# Substitutions in a nanobody against a branching enzyme

The nanobody covered a surface of strands and neighbouring loops, where hydrophobic side chains lay among charged ones. The target was 1,4-alpha-glucan branching enzyme from Pseudomonadota, possibly just one domain of it.

Target sequence: MAETTTDHQTVREWAERHQGKPAAVRSTHKGGDVGIVRIMFPDAPNSEHDALVEISWDEFFDEFEKKQLALLYEPDSMFSKMVSRENAGGRGH

Starting nanobody: QVQLQESGGGLVQPGGSLRLSCAASGRIDSRDAMGWFRQAPGKGREFVASIILIGGITDYTDSVKGRFTISRDNAKNTMYLQMNNLKPEDTATYYCARAGANTSVLEEAEYDHWGQGTQVTVSS

Here is the predicted structure of the unmutated complex.
């Protein structure tokens, strides 16, 4: 069942439990700009290693707060998406 | 290969309504995001709205909140954008798009399948 969270510890613990790493989309990760952030799973088959670059959790969460993001995730799988924080909690009006 | 086709655009007066449709050929996973973007002449393409069925999450850009509603009919494999109280600044070509797993739904660059666009013109 999918959940949303803005809590940094929850995001980090979920990612690490599934061997996920904080990442940025390589083509947007330039200069002082972290770019588009995701959680990547480098040990999974069909991972997008070439399109992503691992970043620190500090860089990830700085961007997460700057863009006011939330993580939509399934606790028991490797599924996630970055969504708007305004709609965290499952209501999108 | 997934293909997307928009329809329902047109010319309306300010205050009017339109409903855009985006029909998909092929399966769209409940974990994918479907989104609407728009591009006015001479401007970049901007995010309008997105929907993910799992989790019940919709997102809207600020300028359309309260006026536009995104929805999806899985039985018809179709996404909709109901646009009410239209304003001249809503004039644009509207595109539907799909983003796969582990993406940010707000970022144009994350969408990998696009329709050809449908024109919406709001003019008195």
């Amino acid at each position: 069942m999918a959940e949303t969270t803005t809590d940094h510890q929850t995001v980090r613990e979920w990612a690490e439990r599934h061997q996920g790493k904080p990442a940025a989309v390589r083509s947007t990760h330039k200069g002082g700009d972290v770019g588009i952030v995701r959680i990547m799973f480098p040990d999974a088959p069909n991972s997008e290693h070439d399109a992503l670059v691992e970043i620190s959790w500090d860089e990830f969460f700085d961007e997460f707060e700057k863009k006011q993001l939330a993580l939509l995730y399934e606790p028991d799988s490797m599924f996630s998406k970055m969504v708007s924080r305004e709609n965290a909690g499952g209501r999108g009006h | 290969q997934v293909q997307l086709q928009e329809s329902g655009g047109g010319l309306v007066q300010p205050g009017g309504s339109l409903r855009l449709s985006c029909a998909a050929s092929g399966r769209i996973d409940s974990r994918d995001a479907m989104g609407w973007f728009r591009q006015a002449p001479g401007k970049g393409r901007e995010f309008v709205a997105s929907i993910i069925l799992i989790g019940g999450i919709t997102d809207y850009t600020d300028s359309v909140k309260g006026r536009f509603t995104i929805s999806r009919d899985n039985a018809k494999n179709t996404m909709y954008l109901q646009m009410n109280n239209l304003k001249p600044e809503d004039t644009a070509t509207y595109y539907c798009a799909r983003a796969g797993a582990n993406t940010s739904v707000l970022e144009e660059a994350e969408y990998d399948h696009w329709g050809q666009g449908t024109q919406v013109t709001v003019s008195s």

No experiments stand behind these structures or binding outcomes; all are computed predictions. Residues are numbered sequentially along each chain, not by an antibody scheme.

At the start, the binder's CDR1 met target Glu74 and Phe79, CDR2 lay against target Leu72 and Val83, and CDR3 hydrogen-bonded along target Ser80 to Met82. Each candidate was made from, and compared with, the best design so far.

## Serine in place of Ala99, glycine in place of Thr103

In CDR3, Ala99 only grazed target Lys81, while Thr103 hydrogen-bonded to that lysine and paired backbones with target Met82. Modeling suggested that the binder gained affinity with these substitutions, and both were kept.

Ser99 made a backbone hydrogen bond to Lys81, and Gly103 retained the Met82 pairing. Nearby bonds shifted, with binder Ala101 replacing Gly100 as a partner of Lys81. The loop may have settled more favorably, though neither substitution could be credited alone.

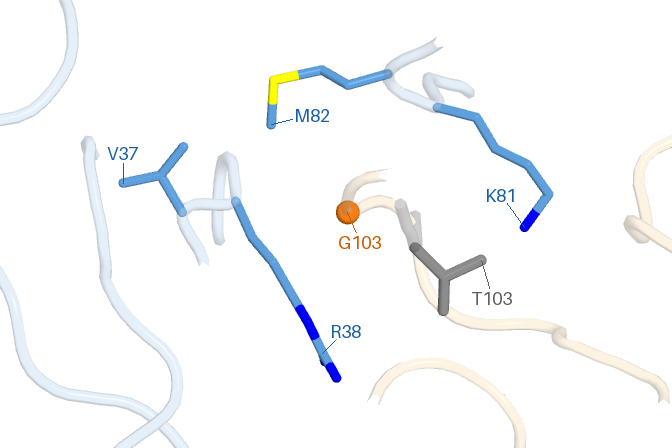
Glycine in place of Thr103 near target Arg38, Lys81 and Met82, with the old side chain gray, the new residue orange and target residues blue. Throughout, dashed lines are the polar contacts of just the one model drawn; the discussion ignores those that don't recur across predictions.

## Arginine in place of Gly103, alanine in place of Val105

Both old residues paired with the backbone of target Met82, and Val105 also packed against target Val83. The substitutions likely made the nanobody a tighter binder, and they were carried forward.

Arg103 formed a salt bridge with target Glu48, lay against target Arg38 and made a backbone hydrogen bond to target Lys81. Only Ala105 still paired with Met82. The new salt bridge plausibly outweighed the repulsion between the arginines, although the alanine may also have contributed.

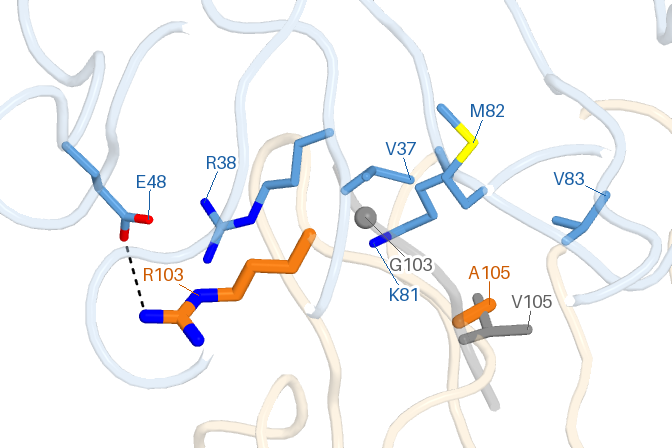
Arginine in place of Gly103 and alanine in place of Val105, with target Arg38, Glu48, Lys81, Met82 and Val83.

## Leucine in place of Ala105

Ala105 held the backbone pairing with target Met82. The predicted call for leucine was much worse, and alanine stayed.

Leu105 reached target Val83 but lost the pairing, and binder Ala33 came off target Lys81. Since alanine and valine had both allowed the pairing, the longer leucine probably pushed the backbones apart.

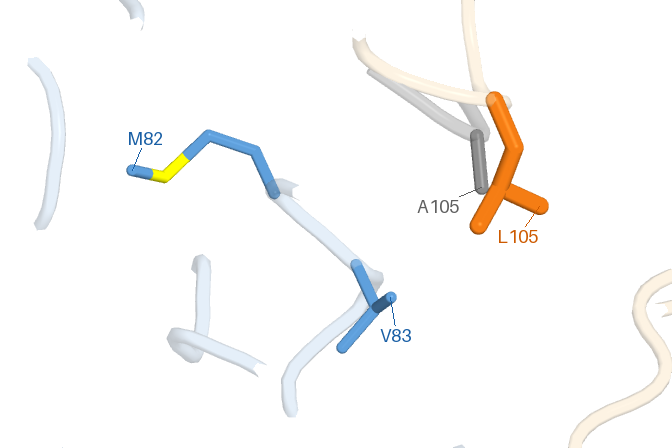
Leucine in place of Ala105, beside target Met82 and Val83.

## Leucine in place of Asp59

Asp59, in CDR2, hydrogen-bonded to target Asn87. The leucine variant was predicted to be better able to bind and became the best design so far.

Leu59 packed against target Val83, which binder Ile57 stopped touching. Covering this hydrophobic side chain was apparently worth more than the polar bond. Removing a negative charge near target Glu86 may also have helped.

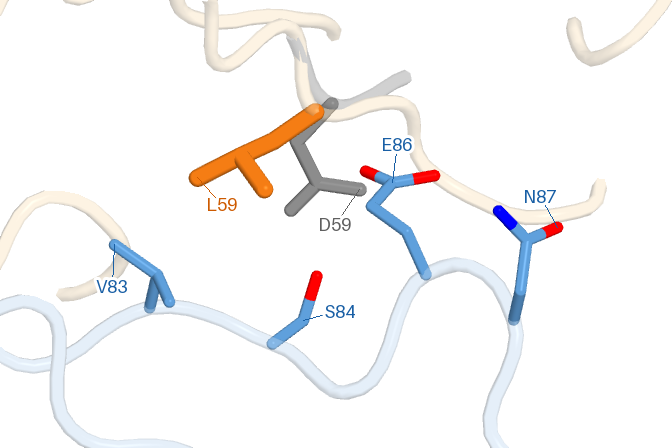
Leucine in place of Asp59, with target Val83, Ser84, Glu86 and Asn87.

## Tryptophan in place of Arg103, tyrosine in place of Ser104

Arg103 engaged target Arg38, Glu48 and Lys81, whereas Ser104 just brushed target Ile36, Lys81 and Met82. As a result of these substitutions, much of the predicted affinity was lost, and neither was kept.

The binder could no longer be placed reliably. Tryptophan cannot form the Glu48 salt bridge, and adjacent aromatic rings may have crowded the loop, but the effects could not be separated.

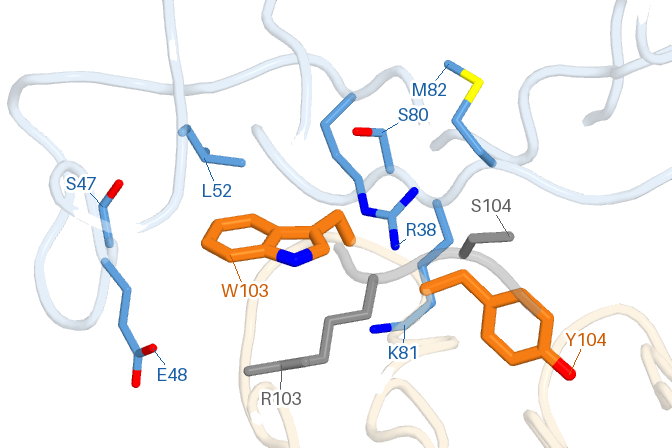
Tryptophan in place of Arg103 and tyrosine in place of Ser104, near target Arg38, Glu48, Lys81 and Met82.

## Leucine in place of Ile54

Ile54, in CDR2, rested on target Ala2, Glu74 and Phe79. Introducing leucine gave no real shift in predicted binding, so isoleucine remained.

Leu54 touched the same residues, suggesting that this patch was indifferent to side-chain branching. New hydrogen bonds from binder Tyr60 and Lys65 to target Asn87 brought no evident benefit.

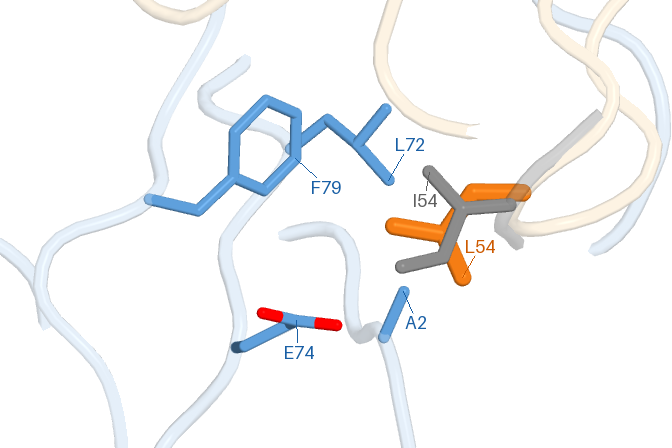
Leucine in place of Ile54, with target Ala2, Leu72, Glu74 and Phe79.

## Leucine in place of Arg31

Arg31, in CDR1, formed a salt bridge with target Glu74 and lay against target Phe79. Modeling suggested that the binder lost a great deal of affinity with leucine, so arginine was retained.

Leu31 still met Phe79 but could not pair with the glutamate. No other contacts changed, which pointed to the salt bridge as arginine's main contribution.

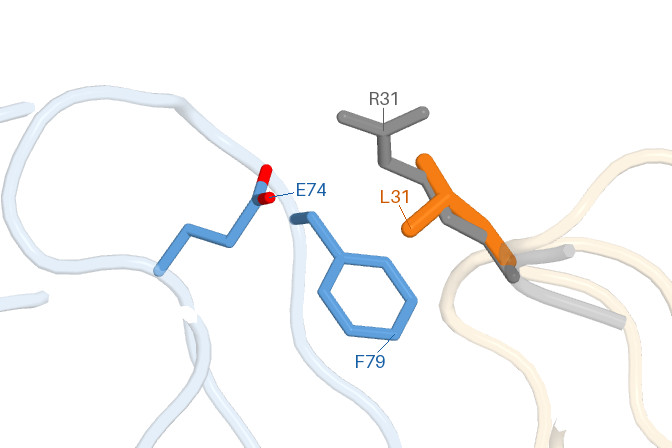
Leucine in place of Arg31, beside target Glu74 and Phe79.

## Leucine in place of Ala105, tyrosine in place of Glu110

Ala105 now touched target Lys81 as well as pairing with target Met82. Glu110, also in CDR3, lay on target Ile36 and formed a salt bridge with target Arg38. The substitutions likely made a far looser binder and were dropped.

No dependable binding arrangement emerged. Leu105 had already been damaging alone, so the cost of the tyrosine, which removed Arg38's acidic partner, remained uncertain.

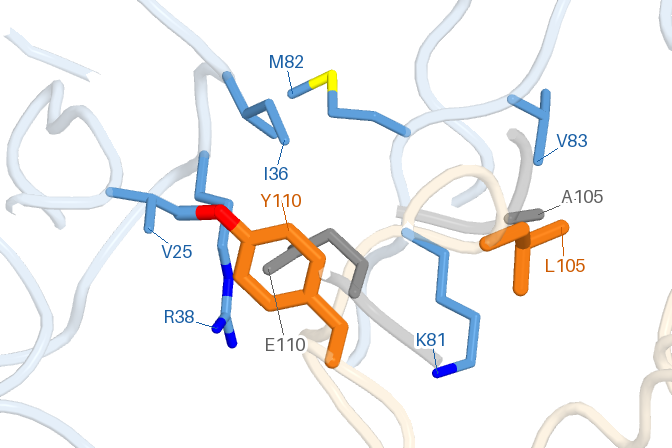
Leucine in place of Ala105 and tyrosine in place of Glu110, with target Ile36, Arg38, Lys81 and Met82.

## Isoleucine in place of Thr58

Thr58, in CDR2, had no consistent contact with the target. The predicted call for isoleucine was no difference, and threonine stayed.

Ile58 only skimmed target Asn87 and Ala88, while binder Ile57 regained contact with target Val83. Position 58 seemed too peripheral for added hydrophobicity to matter.

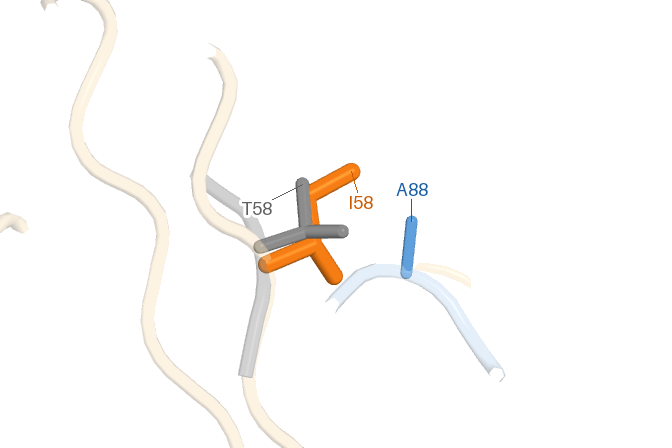
Isoleucine in place of Thr58, near target Ala88.

## Serine in place of Asn102, valine in place of Arg103

Asn102, in CDR3, hydrogen-bonded to the backbone of target Ser80 through its own backbone and side chain. Arg103 held the salt bridge to target Glu48. This variant was predicted to be far less able to bind and was set aside.

Its position on the target was uncertain. Serine has a shorter reach than asparagine and valine carries no charge, so both polar anchors may have been weakened together.

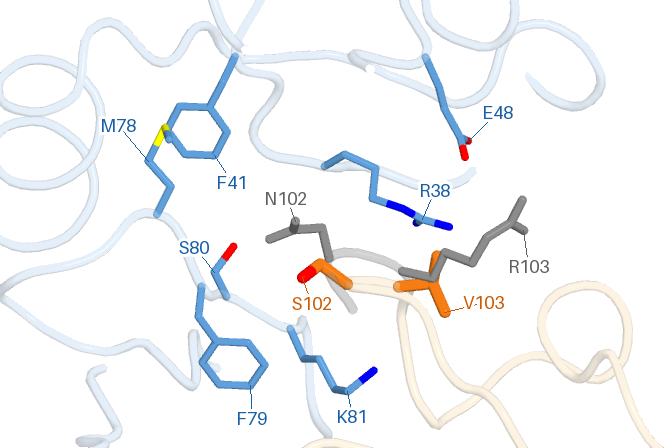
Serine in place of Asn102 and valine in place of Arg103, with target Arg38, Glu48, Ser80 and Lys81.

## Isoleucine in place of Gly100, aspartate in place of Glu110

Gly100 made a backbone hydrogen bond to target Lys81, and Glu110 engaged target Ile36 and Arg38. With these substitutions, predicted affinity was lost, and the candidate was not kept.

Ile100 preserved the hydrogen bond and Asp110 the Arg38 salt bridge, but the shorter acid no longer covered Ile36. That lost packing, or strain from replacing a flexible glycine, could explain the decline.

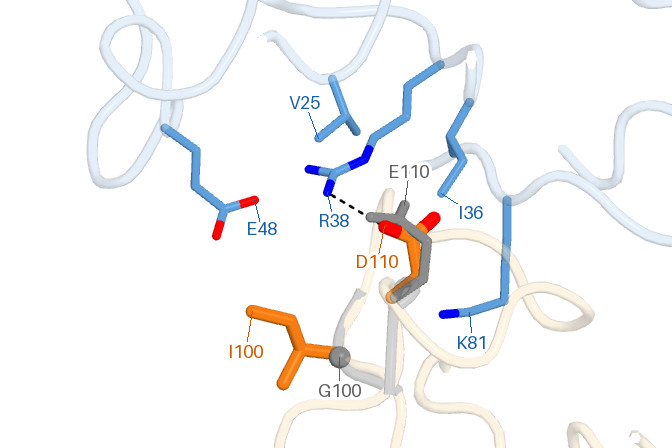
Isoleucine in place of Gly100 and aspartate in place of Glu110, with target Ile36, Arg38 and Lys81.

## Phenylalanine in place of Ile54, arginine in place of Thr58

Ile54 sat against target Ala2, Glu74 and Phe79, while Thr58 lacked a stable partner. Introducing both substitutions left predicted binding about where it was, and neither was adopted.

Phe54 covered the same patch, and Arg58 scarcely reached target Asn87. As before, position 54 appeared to accept different hydrophobic shapes, and position 58 to contribute little.

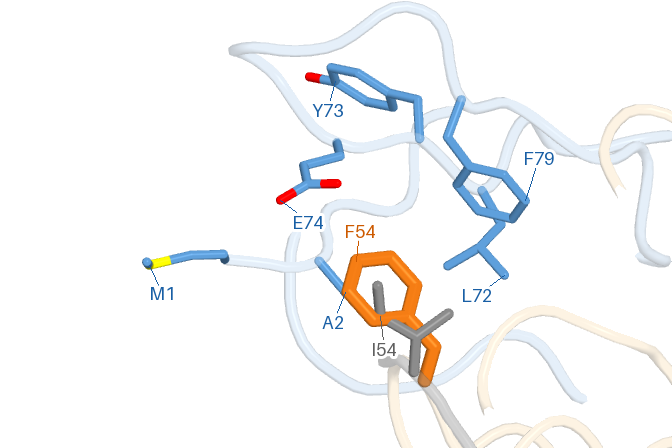
Phenylalanine in place of Ile54, with target Ala2, Leu72, Glu74 and Phe79.

## Valine in place of Leu106, aspartate in place of Glu107

In CDR3, Leu106 packed against target Val83 and Ser84. Glu107 touched target Ile36 and formed a salt bridge with target Lys67. Modeling suggested that the binder retained its affinity with the shorter side chains, and the best design so far stood.

Val106 still met Val83, and Asp107 still met Ile36. The Ser84 contact and Lys67 salt bridge disappeared, so both were probably dispensable.

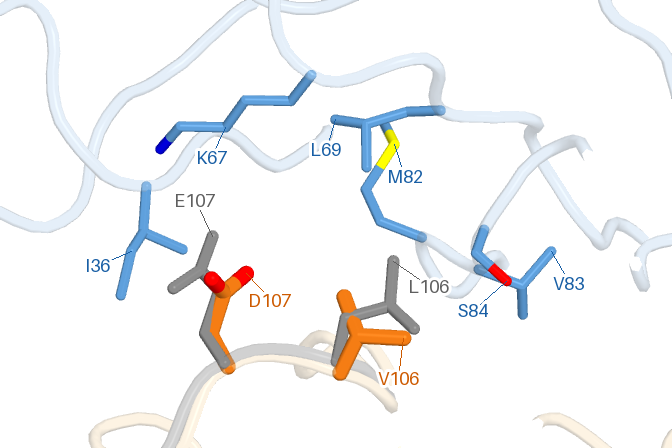
Valine in place of Leu106 and aspartate in place of Glu107, with target Ile36, Lys67, Val83 and Ser84.

## Glycine in place of Ala101, glycine in place of Ser104

Ala101 rested on target Phe79, and Ser104 only brushed target Ile36, Lys81 and Met82. The glycines likely made the nanobody a tighter binder, and both were carried forward.

Gly101 took over the backbone hydrogen bond to target Lys81 from binder Gly100, while Gly104 hardly touched Met82. Binder Asn102 gained a bond to the backbone of target Met78, although some packing on Phe79 and Lys81 was lost. Extra flexibility may have let CDR3 align its polar groups better, but neither glycine was tested alone.

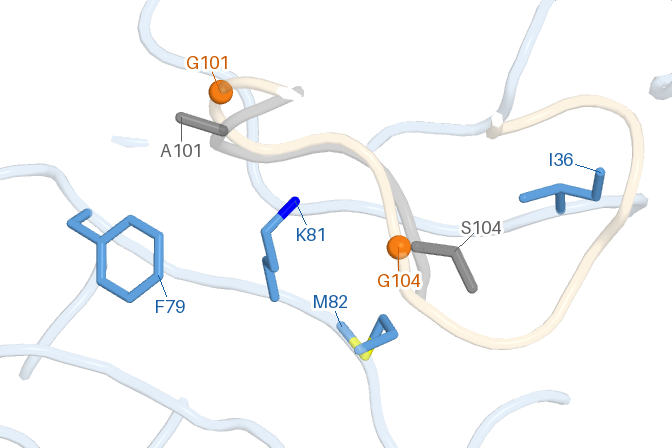
Glycines in place of Ala101 and Ser104, with target Ile36, Phe79, Lys81 and Met82.

## Isoleucine in place of Leu106

Leu106 still lay over target Val83 and Ser84. The predicted call for isoleucine was no difference, so leucine remained.

Ile106 made the same contacts. Together with the valine result, this suggested that aliphatic cover of Val83 mattered more than exact shape.

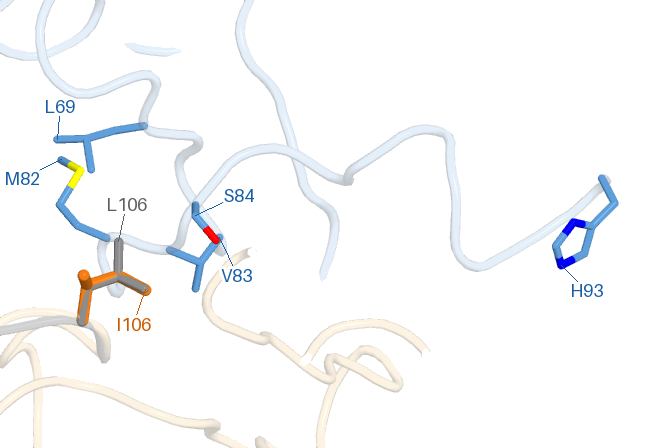
Isoleucine in place of Leu106, with target Leu69, Met82, Val83 and Ser84.

## Isoleucine in place of Ser99, arginine in place of Gly104

Ser99 hydrogen-bonded to target Lys81 through backbone and side chain, and Gly104 made only a glancing contact with target Met82. The variant was predicted to be much less able to bind and was discarded.

No trustworthy complex was obtained. Isoleucine removed the serine hydroxyl, and arginine added bulk where only small residues had fared well; either might have disrupted the loop.

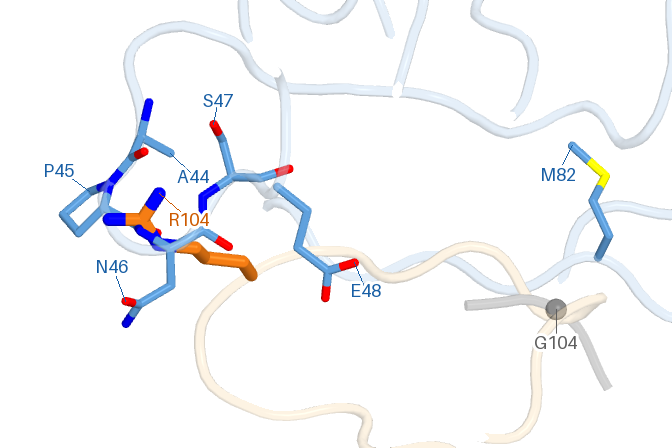
Arginine in place of Gly104, laid onto the earlier design's pose near target Asn46, Ser47, Glu48 and Met82.

## Leucine in place of Gly100, glycine in place of Glu110

Gly100 now just grazed target Lys81, while Glu110 kept its packing on target Ile36 and salt bridge with target Arg38. As a result of these substitutions, predicted affinity fell sharply, and neither was kept.

Leu100 gained no substantial contact. Gly110 lost both interactions, and binder Arg103 moved off Arg38. The glutamate may have offset the repulsion between these arginines, although a cost from leucine could not be excluded.

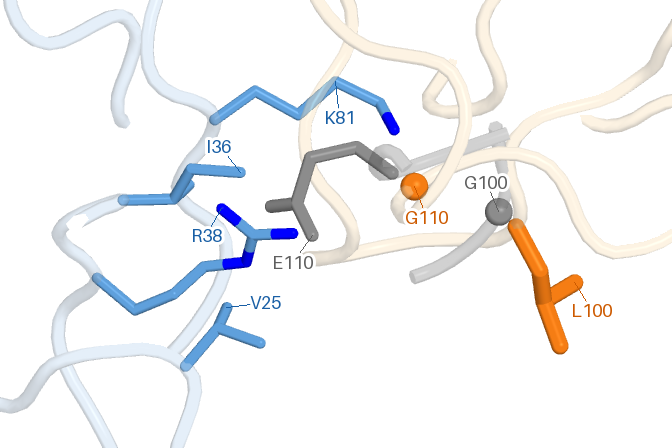
Leucine in place of Gly100 and glycine in place of Glu110, with target Val25, Ile36, Arg38 and Lys81.

## The best design and what the target wants

The best design overall was the candidate that introduced Gly101 and Gly104, and it also carried Leu59, Ser99, Arg103 and Ala105. It was predicted to bind far better than the starting nanobody, with a confidently modeled interface.

Final nanobody: QVQLQESGGGLVQPGGSLRLSCAASGRIDSRDAMGWFRQAPGKGREFVASIILIGGITLYTDSVKGRFTISRDNAKNTMYLQMNNLKPEDTATYYCARSGGNRGALEEAEYDHWGQGTQVTVSS

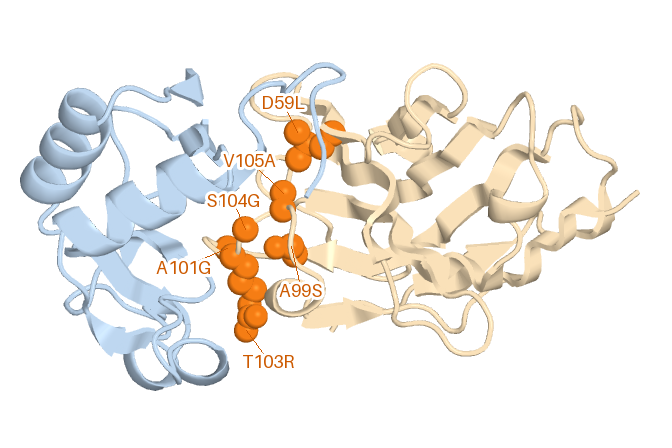
The final complex, with the target pale blue, the binder pale orange and side chains that differ from the start as orange spheres.

The predictions favored a CDR3 that hydrogen-bonds closely along target Met78 to Met82, using binder Ser99, Gly101, Asn102 and the backbone of Ala105. Around it they favored complementary charges: binder Arg31 for target Glu74, Arg103 for target Glu48, and Glu110 for target Arg38, with enough length to cover target Ile36. Only Arg31 was tested by a single substitution.

Hydrophobic side chains were favored at binder positions 59 and 106, against target Val83, and at 54, against target Phe79. Positions 54 and 106 tolerated several shapes, while position 58 and the salt bridge to target Lys67 seemed to matter little. The predictions argued against removing the other charge pairs just named, against leucine at binder position 105 and, on weaker evidence from paired substitutions, against bulky side chains at 99, 100 and 104.